# Editing a nanobody against a CHAD domain-containing protein

The target, a CHAD domain-containing protein: MANKKFKIPGLNVNSKYKSAAPFVLREKVRQIYKEIDKFFIDDSTENLHSLRIAFRRFRYVMEVFKECIEPSLFKEIYNQTKKLQDLIGEGRDLDVMEIKIGLLENKLKKKIPDYIYQNISEEKIKIRRFIKTELINFIIDKNINRTFLNK

The starting nanobody, numbered sequentially along its chain: EVQLVESGGGLVQPGRSLTLSCAASGFSNGPLVMGWYRQAPGKQRELVAAILGDFAAYADSVKGRFTISRDNAKNSIYLQMNSLRPEDTALYYCAISLRHVERFVLQEDALYWGQGTQVTVSS

Backbone model:
């Protein structure tokens, strides 16, 4: 089992664990905000991918520090960030699909109709606009600021 | 030197509307994040609305009643306030972060503020 590498130190870990949680969680949220900045400047495939990674890492750290977070806030924030990660993944899937269709065109030596490329381009623009809408709602959410960023 | 000038405040009756304006100058690049904050007497300054590019978000207390917009050519933002309530009474501040979403959200040192414009909603 790949996830069994984790030891549970039964010593004074609760005090160190609880004292470390705000610093680690705050750093992951700051990384999300940095990636949001980059994505609003340049919504490239590379920056979309980096943004998804930042959300994934934050959610993993939330799982690690679950006992340090008020249960109802944990559920709300975790689900919100999962929805964002999944939405960003849909944008990533469109980017990958475009690349794969181009490779298939070359492999078959057969032109793919222009309307297919146009449809993918339109969907990429729509999903990026939807992602940006959800990102601005995320950054103004008071629960994240109260839970992780106040010291 | 960054300057922010708010205008459009006043005394109005509940249910009426106002439009606030903020003219920004003194910088060579457009701001990344612009927004409106308000501070009621004896309360902390709170975010009302923010705009980044063409994307806007609102505090829950004003959703559906207030609309933020921007004019990039004039470096101006506006707050259309409809269905005003007595609890909207506050000093309203325009705010700009020139570089970072994080600094705007955390209200850190890179944020610029205007002098504020008073909105009073009273019968």

All structures and outcomes here are computed predictions, untested by experiment.

1. Does the V101N+L106Q mutant gain or lose affinity compared with the starting design, our first baseline? It is predicted to lose affinity. Binder Val101 lies against target Asp37 and Ile139, with a backbone hydrogen bond to Asp37, while binder Leu106 meets target Leu149. Neither polar replacement holds a lasting contact, and the nanobody sits differently. Amides may suit these largely hydrophobic spots poorly, and neither edit is kept.

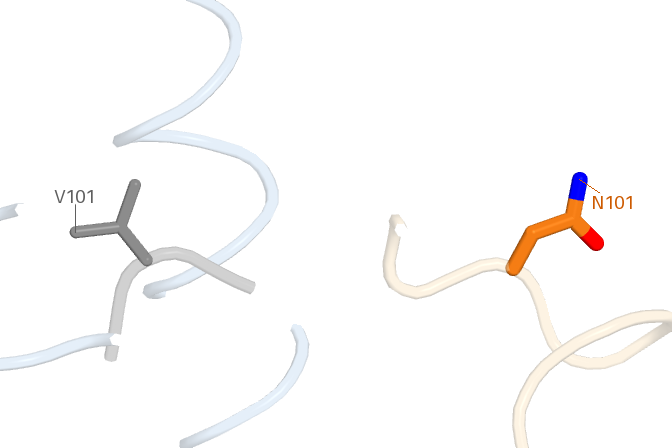
V101N, with the old binder laid onto the new pose, the old side chain gray and the new one orange; target residues, blue in close-ups, are too distant to appear here. Dashes in these pictures mark polar contacts in a single prediction; the text counts only contacts that most of the models share.

2. After L52I+R99N, does binding to the target go down? No, predicted binding goes up, and this mutant becomes the baseline. Binder Ile52 rests on target Phe40 and Ile136 as leucine did, and binder Asn99 only grazes target Asp37, as arginine did. Binder Leu32 also comes to lie against that aspartate. The edited residues keep their partners, so the gain may reflect subtler changes in fit or loop shape.

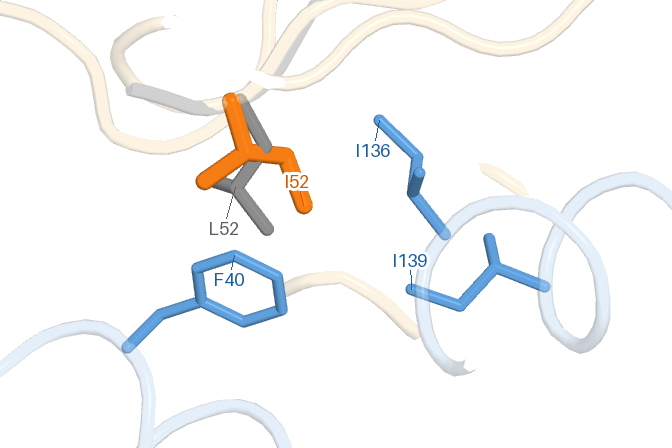
L52I beside target Phe40, Ile136 and Ile139.

3. Would you expect A56W+V101I to destabilise the complex? Yes, the modelled complex is much less stable, so the baseline stays. Binder Ile101 keeps the backbone bond to target Asp37 but trades target Tyr33 and Ile139 for Phe40. Binder Trp56 finds no lasting partner, its neighbour Ala57 comes off target Ile136 and Asn137, and binder Glu102 ends up near the like charge of target Asp37. Added bulk at either position may push the loops out of place.

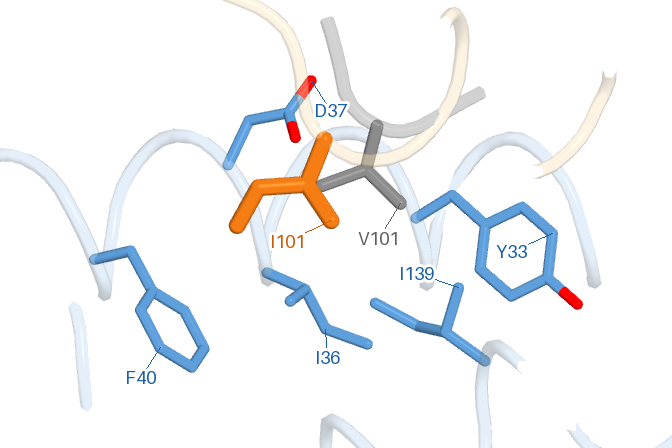
V101I among target Tyr33, Ile36, Asp37, Phe40 and Ile139.

4. Does Y58R+H100F raise or lower affinity relative to the baseline? It lowers predicted affinity and is set aside. Binder position 58 only brushes target Ile140 with either side chain. Binder His100 hydrogen-bonds to target Asp37, which the phenylalanine ring cannot do. Binder Leu32 also leaves that aspartate, although binder Pro31 gains target Ile41. The missing hydrogen bond is a plausible cause, but it is not isolated.

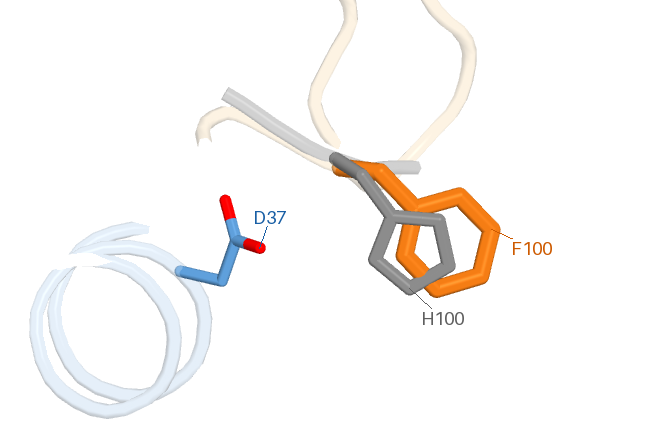
H100F next to target Asp37.

5. Does binding drop after A57G+A110G? No, it is predicted to stay about level, and the baseline is unchanged. Binder Ala57 sits against target Ile136, Asn137 and Ile140, which glycine hardly reaches. Binder Ala50 now meets target Ile140, perhaps making up for the missing methyl group. Binder position 110 has no lasting contact before or after.

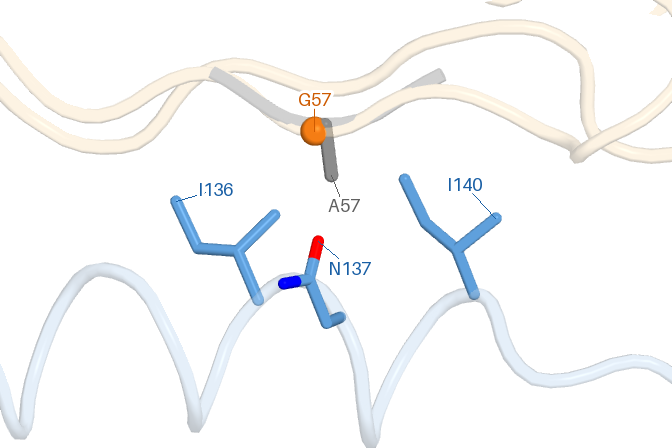
A57G facing target Ile136, Asn137 and Ile140.

6. Is I51A+F55W likely to make the complex less stable? Yes, the prediction is far worse, and both edits are dropped. In the baseline, binder Phe55 nestles among target Phe40, Arg129, Lys132 and Thr133, while binder Ile51 skims target Ile136. The mutant cannot be placed reliably on the target, so its contacts are unknown. Tryptophan may be too large for the site, or alanine may leave the CDR2 loop poorly supported.

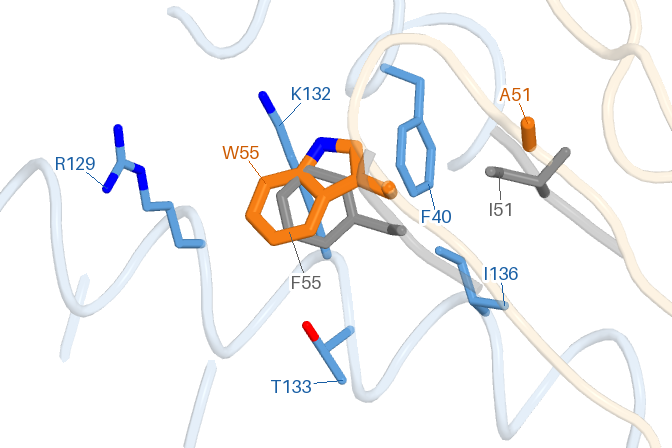
I51A+F55W with target Phe40, Arg129, Lys132, Thr133 and Ile136.

7. Does the L32Y+L106S mutant gain or lose affinity? It gains predicted affinity and becomes the baseline, with L52I+R99N retained. Binder Leu32 lay against target Asp37 and binder Leu106 against target Leu149, yet neither replacement holds a contact. A salt bridge from binder Glu46 to target Lys142 disappears too, so the contacts do not explain the gain. Since position 106 can be polar, V101N looks the likelier cause of the first mutant's loss.

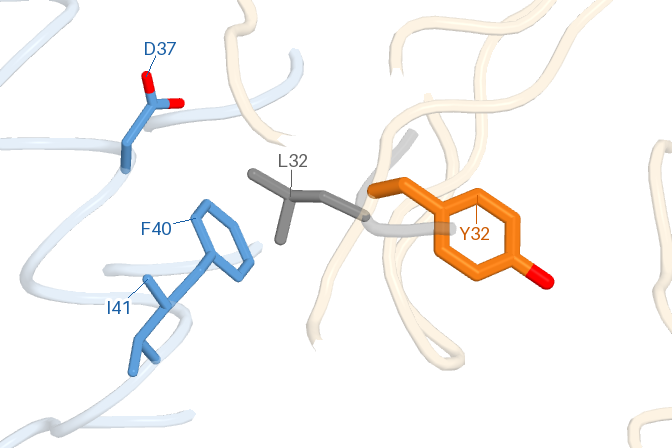
L32Y near target Asp37, Phe40 and Ile41.

8. With N99M+H100W, does binding weaken? Yes, computed binding falls sharply, and the baseline stands. Binder Met99 loses asparagine's light touch on target Asp37, while binder Trp100 grazes that residue as histidine does in this baseline. Elsewhere, binder Asp54 loses its salt bridge to target Arg129, and binder Val105 leaves target Tyr33. Two larger side chains may reshape the CDR3 loop and disturb contacts some distance away.

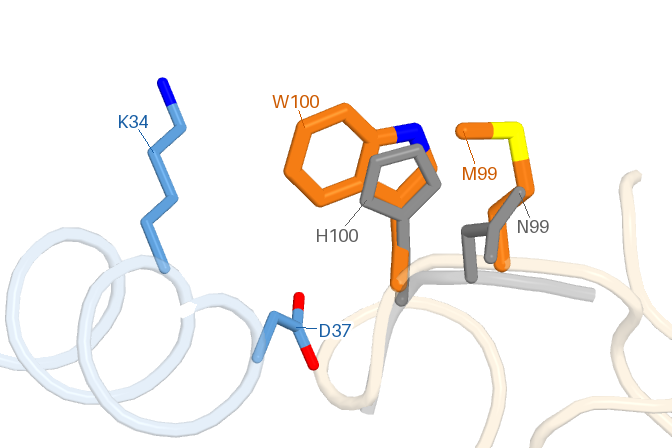
N99M+H100W beside target Lys34 and Asp37.

9. Would you expect H100T+E102A to loosen the complex? Yes, it is predicted to be less stable, so neither edit is kept. Binder Thr100, like histidine, makes only glancing contact with target Asp37. Binder Glu102 lies along target Arg30 and Tyr33 and pairs its negative charge with the arginine, whereas alanine retains only the tyrosine. The lost salt bridge is the most visible explanation.

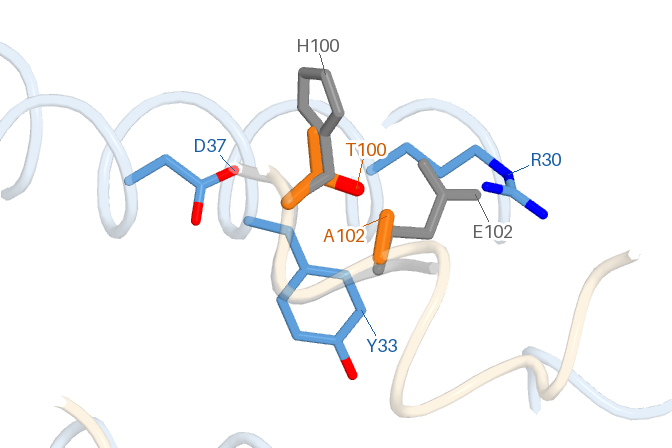
H100T+E102A with target Arg30, Tyr33 and Asp37.

10. Is affinity gained or lost with E102A+R103E? Predicted affinity is lost, and the baseline holds. Binder Ala102 again keeps target Tyr33 and gives up Arg30. Binder position 103 has no lasting partner with either charge, and binder Val105 loses target Asn145. Moving the acid one place along the loop apparently cannot replace the original pairing.

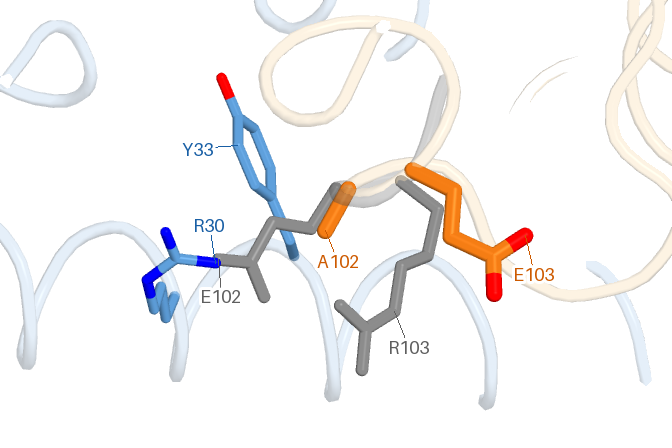
E102A+R103E near target Arg30 and Tyr33.

11. After D54E+E102A, does binding go down? Yes, predicted binding goes down a long way, and the mutant is discarded. Binder Glu54 preserves the salt bridge to target Arg129. Binder Ala102 loses target Arg30, though its backbone now bonds to target Asp37. Binder Val101 and Val105 both leave target Tyr33, gaining target Phe40 and Ile140 respectively. Every mutant carrying E102A fares worse, which suggests the glutamate matters, although that edit is never made alone.

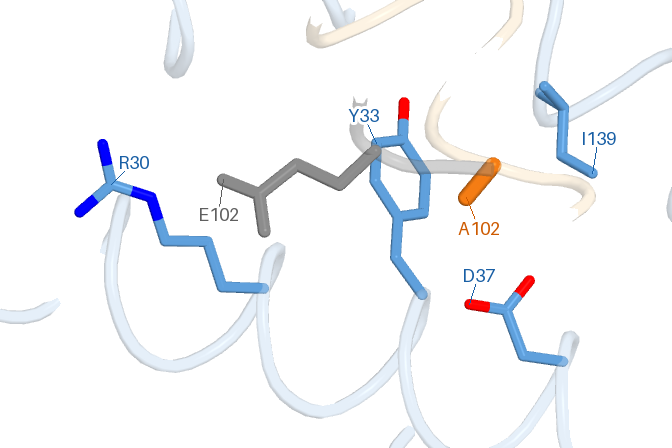
E102A among target Arg30, Tyr33, Asp37 and Ile139.

12. Would S28T+H100T destabilise the complex? Yes, the modelled complex is greatly destabilised, and the edits are left behind. Binder position 28 holds no target contact in either form, and binder Thr100 still just brushes target Asp37. The salt bridge from binder Asp54 to target Arg129 is lost, perhaps through an indirect shift. Contacts at the edited positions do not account for so large a drop.

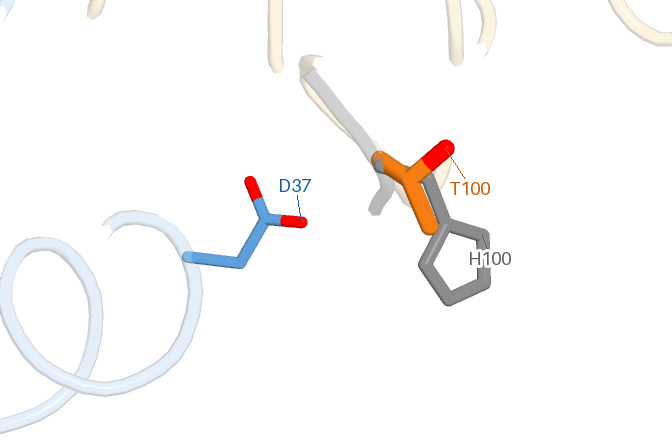
H100T next to target Asp37.

13. Does the A57V+V101R mutant have more or less affinity than the baseline? It is predicted to have far less and is not adopted. Binder Val57 keeps target Ile136 but exchanges Asn137 and Ile140 for Thr133. Binder Arg101 forms a salt bridge with target Asp37, giving up valine's backbone bond there and its contacts with target Tyr33 and Ile139. The nanobody also docks differently, so an attractive charge pair seems unable to offset the disturbed fit.

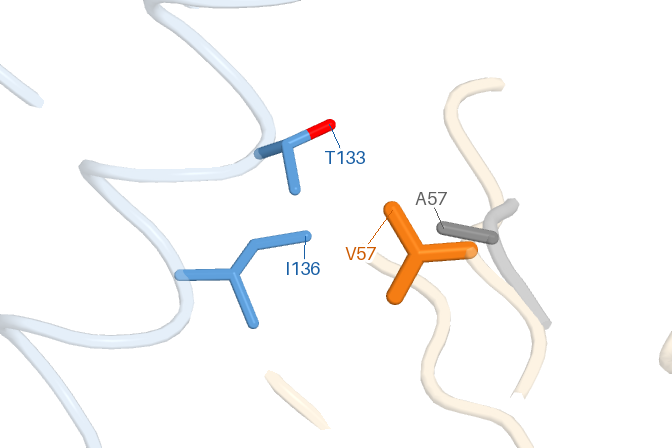
A57V with target Thr133 and Ile136, the old binder laid onto the new pose.

14. Does binding fall with I52L+F55Y? Yes, it is computed to fall steeply, leaving the baseline in place. Binder Leu52 and Tyr55 touch the same target residues as their predecessors, but binder Asp54 loses its bridge to target Arg129. Tyrosine's added hydroxyl may unsettle that arginine, which lies against the ring. I52L also reverses part of an earlier improvement, so either edit could contribute.

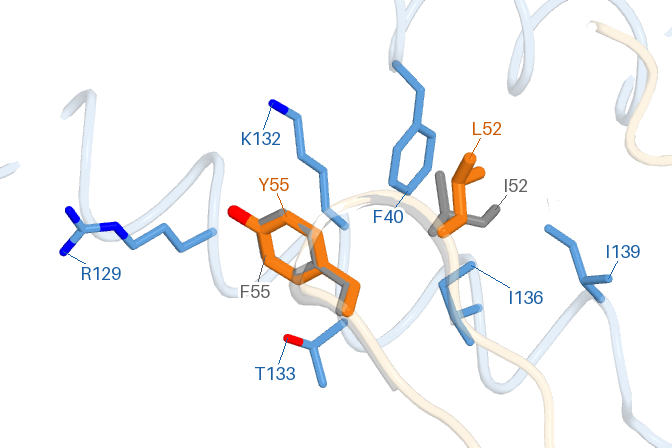
I52L+F55Y among target Phe40, Arg129, Lys132, Thr133, Ile136 and Ile139.

15. Would you expect P31M+N99D to reduce the stability of the complex? Yes, predicted stability drops, and the baseline remains. Binder Met31 gains a contact with target Ile41, while binder Asp99 puts a negative charge at the edge of target Asp37. Binder Val101 loses target Tyr33, and binder Val105 swaps target Asn145 for Ile140. Repulsion between the aspartates, or the loss of proline's rigidity, may outweigh the new hydrophobic contacts.

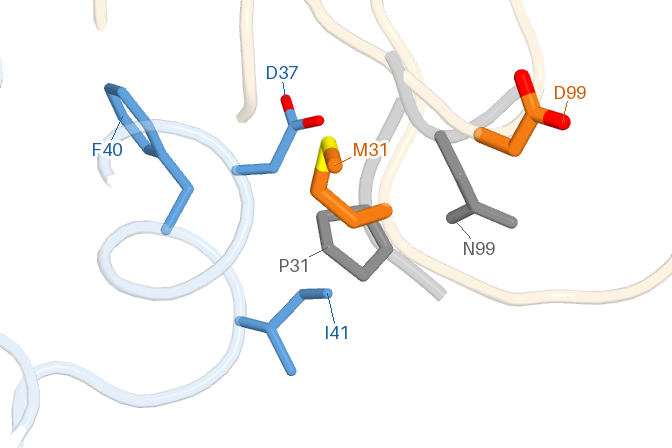
P31M+N99D beside target Asp37, Phe40 and Ile41.

The best design carries L32Y+L52I+R99N+L106S. It is predicted to bind far better than the starting nanobody, and its interface is modelled with confidence.

Its sequence: EVQLVESGGGLVQPGRSLTLSCAASGFSNGPYVMGWYRQAPGKQRELVAAIIGDFAAYADSVKGRFTISRDNAKNSIYLQMNSLRPEDTALYYCAISLNHVERFVSQEDALYWGQGTQVTVSS

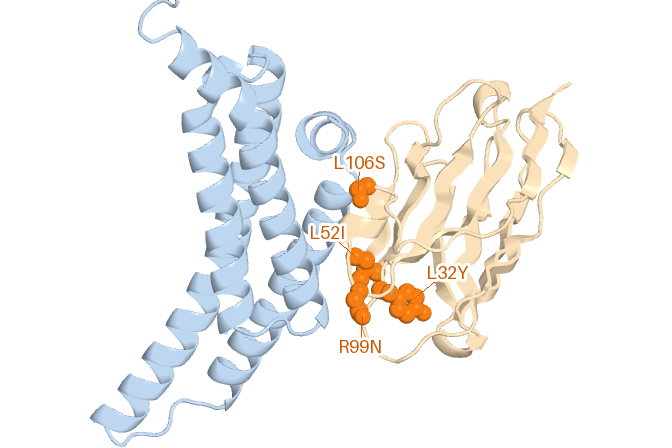
The whole final complex, with the target pale blue, the binder pale orange and the side chains that differ from the start as orange spheres.

For this target, the predictions favor closely fitting hydrophobic side chains against its helices. In the binder's CDR2, Ile52 and Phe55 share target Phe40, and small Ala57 lies on target Ile136, Asn137 and Ile140, with framework Leu47 also covering that last residue. In CDR3, binder Val101 and Val105 cover target Tyr33 and Ile139, and the Val101 backbone bonds to target Asp37. Around this patch, the predictions favor acids facing the target's arginines: binder Asp54 for Arg129, and binder Glu102 and Glu108 for Arg30. They also favor keeping binder Tyr32, Asn99 and Ser106, although these make little direct contact.

Because the edits come in pairs, the cautions are inferences. On the binder, the predictions argue against extra bulk at positions 55 to 57, a larger or polar residue at 101, replacing His100, and removing the acid at 102. They favor preserving the existing fit over adding a new contact that disturbs it.